# Nanobody variants against allergen Tha p 1-like from Coliadinae

Target, allergen Tha p 1-like: MKTLVFLCALIGAAMAEELEYYKTPSEHIDIPAVVEDPKKLQELMDCFLDRQPCSKVHANFLALIPETIKTACAKCNSAQKQSANIFLTGLRNKMPRDYDDFVKKFDPEGKYMDTLFENIKGF

Starting nanobody, numbered sequentially along the chain: DVQLVESGGGLVQAGGSLRVSCAASGRTSSIKAMGWFRQAPGKEREFVAAIFMEGSFTYYADSVKGRFTISRDSAKNTVYLQMNSLKPEDTAVYYCAALTTLLVLDFDERESYNYWGQGTQVTVSS

Folding the sequences together gives this model.
């Protein structure tokens, strides 16, 4: 009995060691502030949609987007899930055409966004 | 593991063009981004360009923007750096690098890259 419990704990610990969360880069985006500023949000979306060159800060954010979508934010901590929720809902509400273009570019087969929204819901 | 082999370096006159290549082998499906760095004698290795495997987006150092183009051939697991309008200050050993983890992403920092090639010499004469 006690030996089996010990073995299950060891297996659980080994599986937990493969869960790593994204860390904040040395320079990062204040997502709530960007979403509340139409000019800043437009600049970010111009980077994401290949309309203008990305700044370093915008490129750092863009680099995580494909994996974040495909994994439904599996590597996001709670603060990062909140930022993803603020960004996606704010973009959809304030710039619906750019939101549609974003989804078309990063989830063209419609496979990932529903699960992503479910996983970030309430954050 | 990942192995990187650069090729295509050489001597070129100022204003000329040169294309360097980086062939990746091994666990290439683990690669999230590939980059080019360069090191001139007596200087620190500096970022040149990066290409990300998902989305195929690219980023360039200011010193090479508009002159250099990074691209890839996924069928060959090869990344290219097309260098146009070359200047003597572009003279350096050019290193290919691969990034396999997106946990801490300052993609223009050498410490973010997990694997490195041996380098290829590019010399731009006046």
């Amino acid at each position: 009995m006690k030996t089996l419990v010990f073995l299950c704990a060891l297996i659980g610990a080994a599986m937990a060691e493969e869960l790593e969360y994204y860390k904040t880069p040395s320079e990062h985006i204040d997502i709530p502030a960007v979403v509340e500023d139409p000019k800043k949000l437009q600049e970010l979306m111009d980077c994401f949609l290949d309309r203008q060159p990305c700044s370093k800060v915008h490129a750092n954010f863009l680099a995580l987007i494909p994996e974040t979508i495909k994994t439904a934010c599996a590597k996001c901590n709670s603060a990062q899930k909140q930022s993803a929720n603020i960004f996606l809902t704010g973009l959809r509400n304030k710039m619906p055409r750019d939101y549609d273009d974003f989804v078309k570019k990063f989830d063209p087969e419609g496979k990932y966004m529903d699960t992503l929204f479910e996983n970030i819901k309430g954050f | 593991d990942v192995q990187l082999v650069e090729s295509g370096g050489g001597l070129v006159q100022a204003g000329g063009s040169l294309r360097v290549s980086c062939a990746a082998s091994g666990r290439t499906s683990s690669i999230k981004a590939m980059g080019w760095f360069r090191q001139a004698p007596g200087k620190e290795r500096e970022f040149v360009a990066a290409i990300f495997m998902e989305g195929s987006f690219t980023y360039y150092a200011d010193s090479v923007k508009g002159r250099f183009t990074i691209s890839r051939d996924s069928a060959k697991n090869t990344v290219y750096l097309q260098m146009n309008s070359l200047k003597p200050e572009d003279t350096a050993v050019y290193y290919c690098a691969a990034l396999t983890t997106l946990l801490v992403l300052d993609f223009d920092e050498r410490e973010s890259y997990n694997y490195w090639g041996q380098g290829t010499q590019v010399t731009v004469s006046s």

Every structure and binding outcome described here was computed, and none was measured.

## CDR2 and CDR3 against the target helices

The E54->Y/L105->M/D108->E variant was predicted to reduce affinity relative to the starting design. Binder E54 had touched target P66 and formed a salt bridge with K70, binder L105 had rested on target A63 and L64, and binder D108 had paired with target K56. The variant could not be placed reliably, and no single change could be blamed.

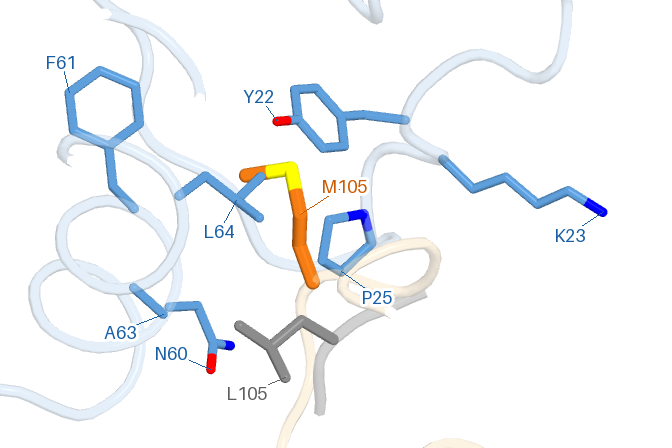
L105->M near target N60, A63 and L64, with the old side chain gray, the new one orange and target residues blue. In every panel, a dashed line is a polar contact in that particular model; the text counts only contacts that most of the models share.

With E54->Y alone, the nanobody was predicted to be an inferior binder. The tyrosine in CDR2 still lay against target P66 but had no charge to offer K70, so losing that salt bridge was a plausible cost.

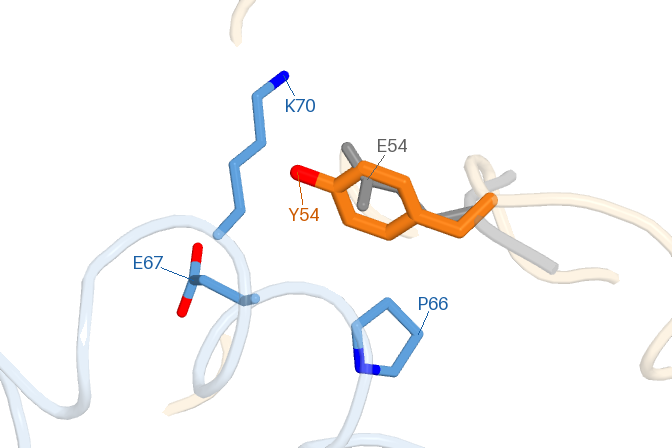
E54->Y beside target P66, E67 and K70.

After L102->N in CDR3, the binder was expected to bind more loosely. Leucine had leaned on target E67, whereas asparagine met target K75 and hydrogen-bonded to it. The new polar contact apparently did not repay the loss of nonpolar packing.

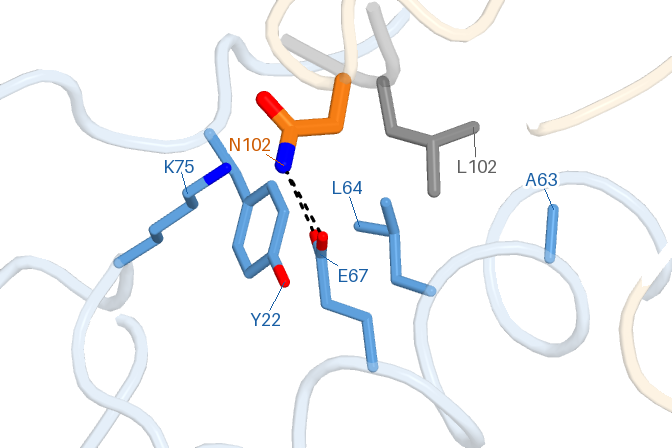
L102->N among target L64, E67 and K75.

Y59->E in CDR2 was computed to be an affinity-reducing change. The tyrosine had covered target K56 and A59. Glutamate might in principle pair with that lysine, but no dependable complex emerged, which suggested that the ring's broad surface mattered more.

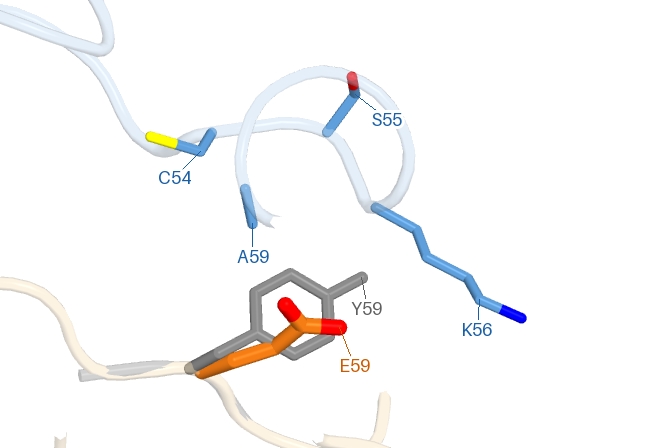
Y59->E laid onto the earlier design's pose, near target K56 and A59.

## CDR3 and its surroundings

With T101->S installed, the nanobody was predicted to be a superior binder, and it replaced the starting design as the running best. Neither side chain held a steady target contact, but nearby binder L103 gained one with target K75. Removing a methyl group may have let CDR3 settle differently.

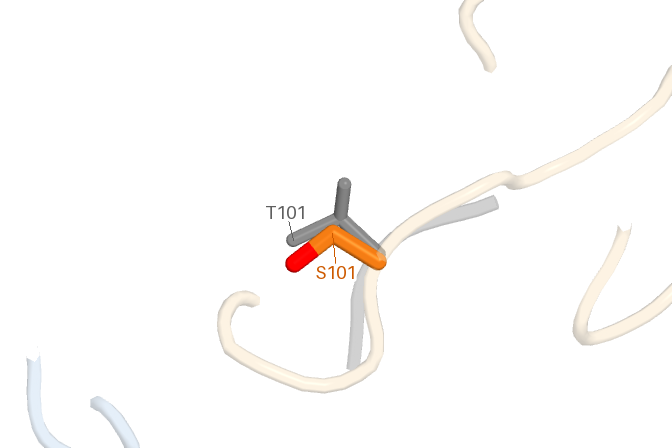
T101->S, with no target residue close enough to draw.

After L102->F/L105->F, modelled binding was looser. Both leucines had touched target L64, and binder L102 also reached target E67. The ring at 102 met target Y22, A63 and L64, and the ring at 105 met target N60 and A63. Both thus found partners, and the contacts alone did not explain the decline.

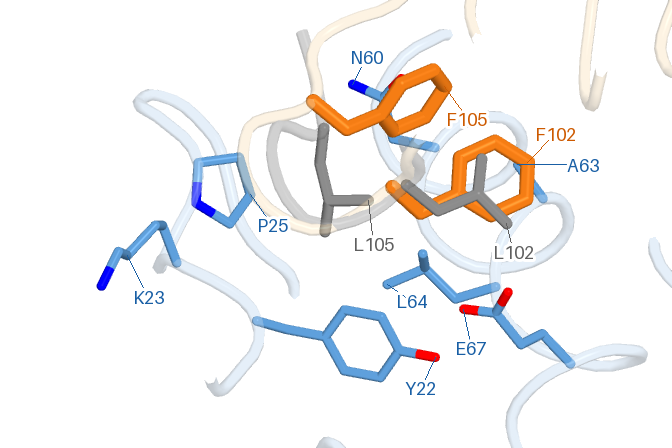
L102->F/L105->F near target Y22, N60, A63 and L64.

The M34->I/L105->V variant was predicted to enhance affinity, and both changes joined T101->S in the running best. Position 34 in CDR1 had no lasting target contact before or after. At 105, the shorter, branched valine left target L64 for K23 and P25. It may have fitted that target loop well, although neither change was tried alone.

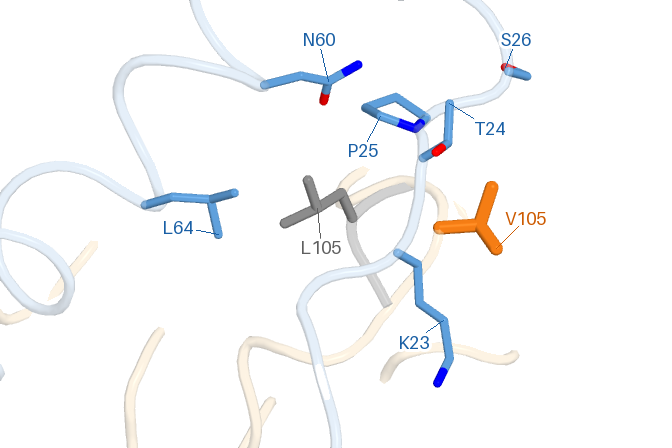
L105->V among target K23, P25 and L64.

With L102->K installed, the nanobody was computed to be a far inferior binder. Leucine's contacts with target L64 and E67 disappeared, lysine found no stable partner, and binder K32 ended up near the like-charged target K75. Lost hydrophobic packing and charge repulsion may both have contributed.

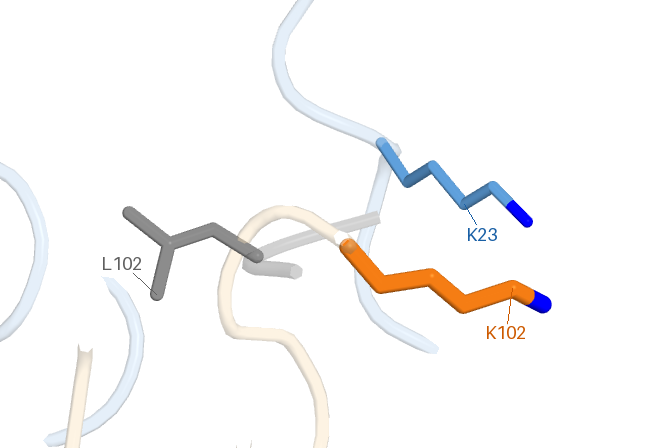
L102->K, with the old binder laid onto the new pose and target K23 drawn.

## The CDR2 edge and the target's N-terminal loop

After Y59->W/L103->K/D106->S, the binder was expected to bind far more loosely. In the running best, Y59 lay against target K56 and A59, L103 against target E20 and Y22, and D106 hydrogen-bonded to target S26. Three separate footholds were altered together, and the resulting pose was too uncertain to show which mattered.

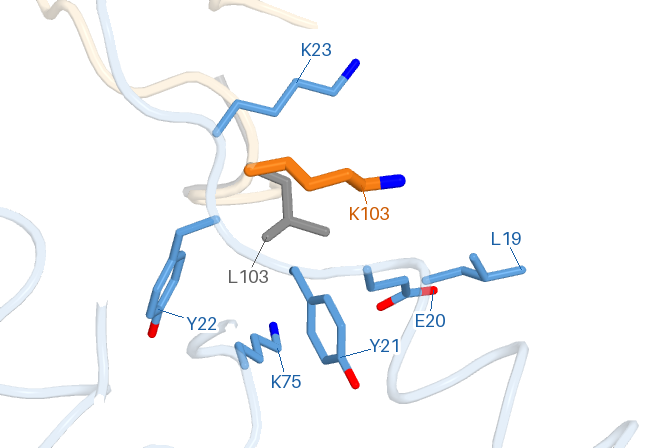
L103->K near target E20, Y21, Y22 and K75.

The E54->W/V104->E variant lowered predicted affinity. Tryptophan kept the contact with target P66 but, like tyrosine earlier, gave up the K70 salt bridge. Glutamate at 104 settled against target K23, which valine had only grazed. Binder L103 and F107 gained backbone hydrogen bonds to target K23 and N60, respectively, while binder V105 left target P25 and binder D106 lost a hydrogen bond to target S26. The losses seemed to outweigh the gains.

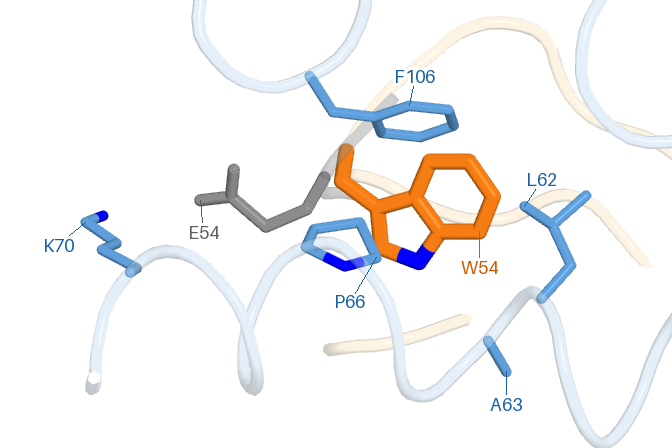
E54->W beside target P66 and K70.

With M53->F in CDR2, the nanobody was modelled as an inferior binder. Neither residue engaged the target steadily, and binder L103 gained a backbone hydrogen bond with target K23. These contacts left the result unexplained.

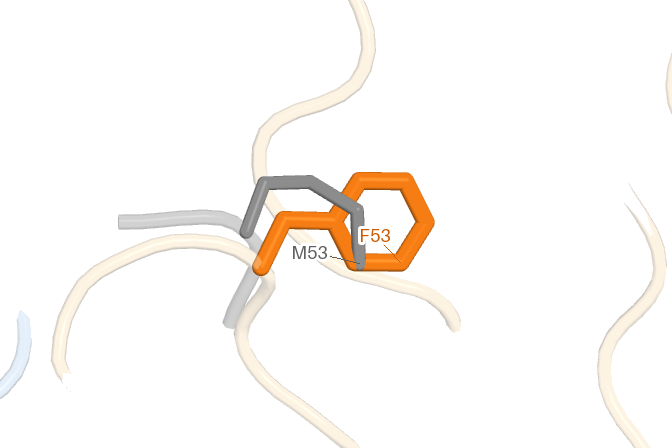
M53->F, with no target residue within drawing distance.

## Aromatic and charged contacts across the binding face

After F57->I/F107->L, predicted binding was far looser. Binder F57 had spanned target A59, L62 and A63, but isoleucine reached only L62. At 107, leucine traded packing against target N60 for a contact with A59 and a backbone hydrogen bond to N60.

Elsewhere, binder L103 and V104 engaged target K23, and binder D106 exchanged a hydrogen bond to target S26 for a salt bridge with K56. Binder K32 lost its bridge to target E67, and binder V105 left target P25. Such widespread shifts suggested that one or both rings helped seat the whole interface.

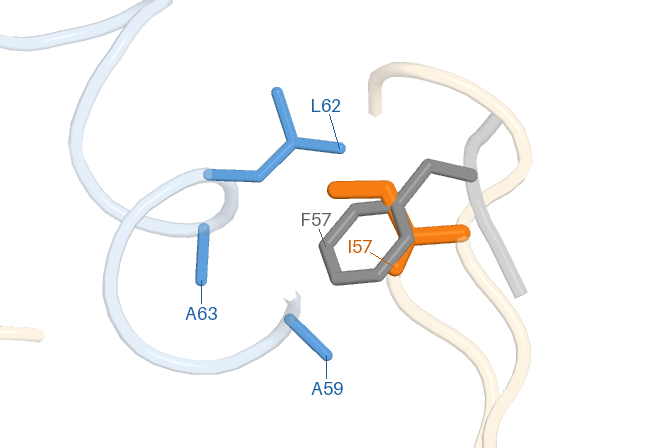
F57->I against target A59, L62 and A63.

The K32->R/L102->G variant was computed to reduce affinity greatly. Arginine preserved the CDR1 salt bridge with target E67 but sat near the positive target K75. Glycine, lacking a side chain, gave up target L64 and E67 and only brushed Y22 and K75. This fitted a need for leucine at 102, though arginine's share was unknown.

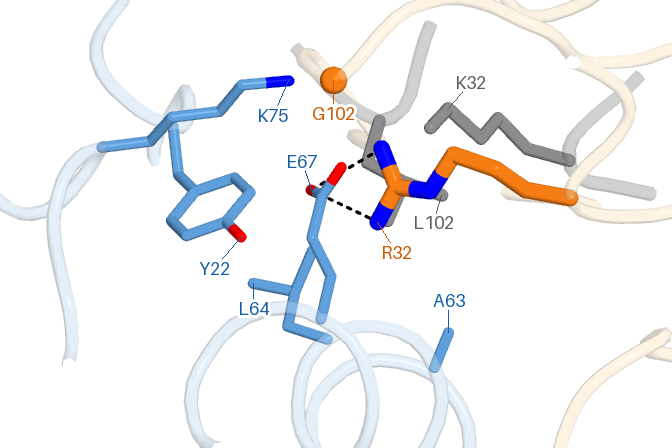
K32->R/L102->G near target L64, E67 and K75.

With Y59->F/D106->G/D108->S installed, the nanobody was predicted to be a much poorer binder. Phenylalanine retained target K56 and A59, but glycine lost the hydrogen bonds to target S26, and serine lost the salt bridge with target K56. Binder F57 also left target A59, binder V105 moved from target P25 to N60, and binder L103 gained its backbone bond to target K23. Removing the aspartates was the likelier cause.

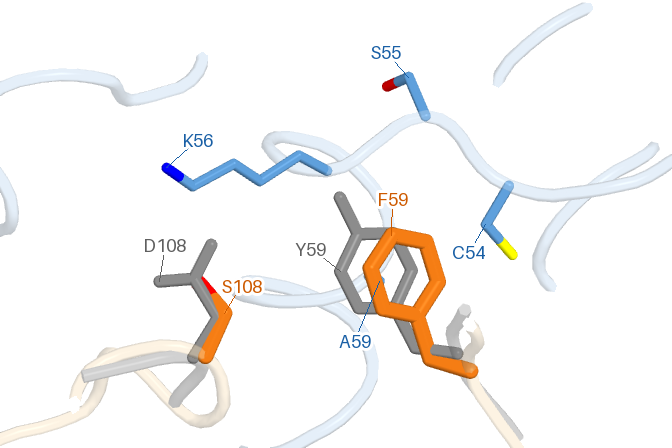
Y59->F and D108->S near target K56 and A59.

After D106->L alone, the binder was expected to bind more loosely. Leucine could not replace the hydrogen bonds to target S26 and instead lay against target P25, which binder V105 vacated. Binder F57 lost target A59. New contacts from binder Y59 to target S55, and from binder L103 and V104 to target K23, apparently did not make up for the polar anchor.

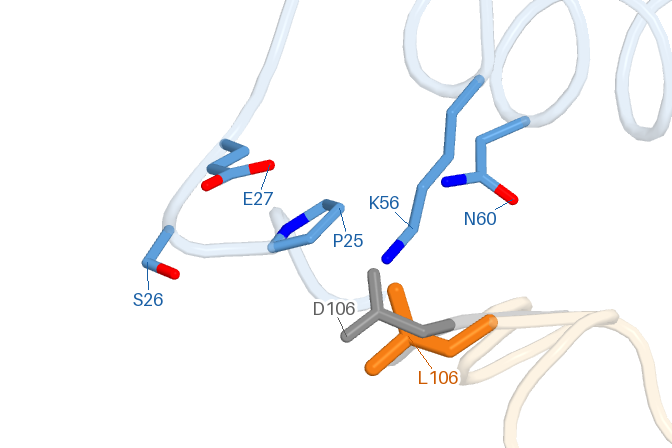
D106->L beside target P25, S26 and E27.

The Y59->N/D106->S/F107->W variant sharply reduced predicted affinity. It removed the ring covering target K56 and A59, shortened the side chain bonded to target S26, and enlarged the ring against target N60. No trustworthy binding arrangement was found, so the effects could not be separated.

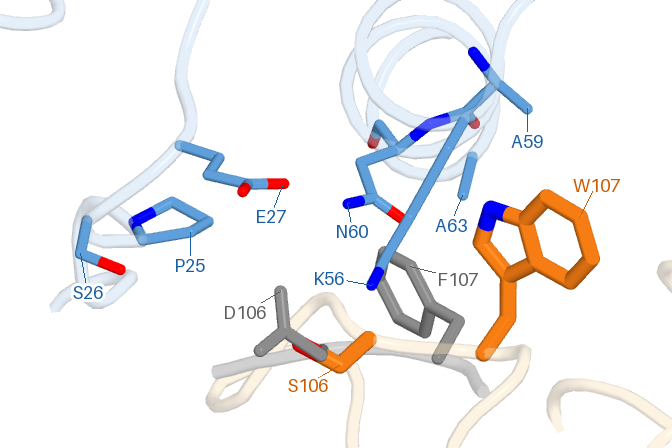
D106->S and F107->W near target S26, A59 and N60.

With F57->Y/L102->A/L103->A installed, the nanobody was modelled as a far inferior binder. The ring over target A59, L62 and A63 gained a hydroxyl, while the leucines serving target L64 and E67, and target E20 and Y22, shrank to methyl groups. Lost nonpolar surface was a reasonable suspect, but the complex was too ill-defined to confirm it.

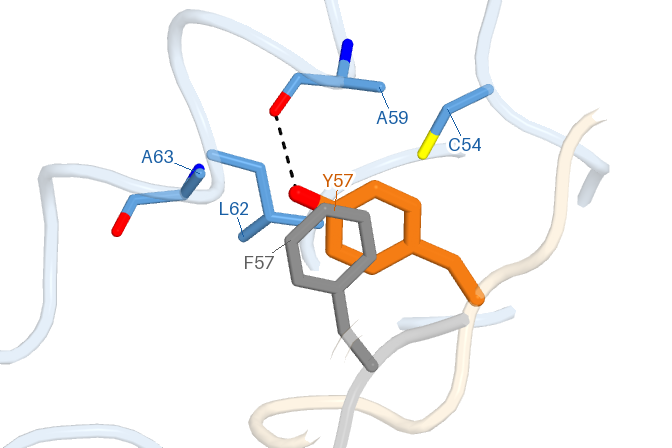
F57->Y near target A59, L62 and A63.

## Loop positions beside the contact residues

After M53->F/S56->G/T100->V, the binder was predicted to bind tighter and became the running best. None of these positions, two in CDR2 and one in CDR3, touched the target consistently before or after. Because M53->F alone had been unfavorable, the gain presumably depended on one or both of its companions. Glycine may have eased a turn, or valine improved internal packing, but the contacts gave no explanation.

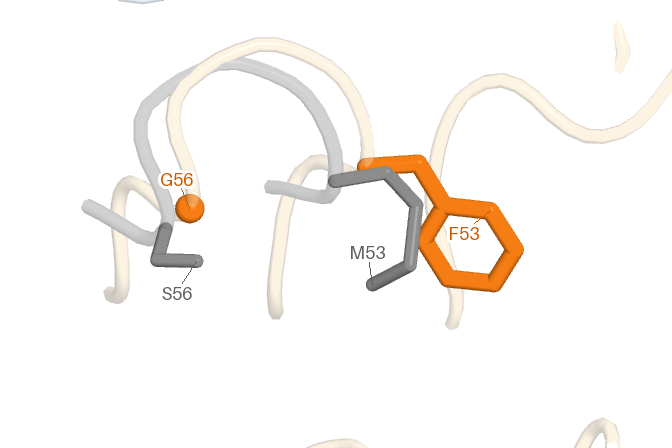
M53->F and S56->G, with no target residue near enough to show.

## The whole interface

The best design overall carried M34->I/M53->F/S56->G/T100->V/T101->S/L105->V. It was predicted to bind far better than the start, and its interface was modelled with confidence.

Its sequence: DVQLVESGGGLVQAGGSLRVSCAASGRTSSIKAIGWFRQAPGKEREFVAAIFFEGGFTYYADSVKGRFTISRDSAKNTVYLQMNSLKPEDTAVYYCAALVSLLVVDFDERESYNYWGQGTQVTVSS

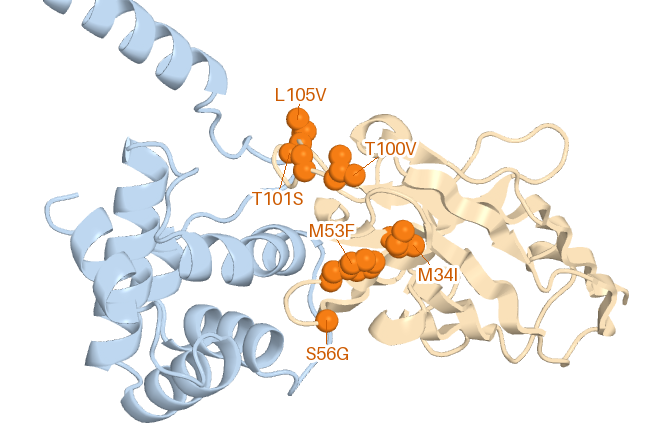
The final complex, with the target pale blue, the binder pale orange and side chains that differ from the start as orange spheres.

Against the target helices, the predictions favored aromatic side chains: binder F52 on target A63, F57 across target A59, L62 and A63, Y59 on target K56 and A59, and F107 on target A59 and N60. They also favored aliphatic residues in CDR3, with L102 against target L64 and E67, L103 along target E20 to Y22 and K75, and V105 against target K23 and P25.

The favored polar pairings were binder K32 with target E67, D106 with target S26, and D108 with target K56. Glutamate at binder position 54, beside target P66, fared better than the variants with aromatics there, although its K70 salt bridge was absent from the final model.

The predictions disfavored every variant that replaced binder L102, Y59 or D106, often alongside other changes, and those that brought a positive charge near target K75. Extra contacts alone did not ensure a gain. The favored variants kept the aromatic and charged anchors, and changed only position 105 and residues without steady target contacts.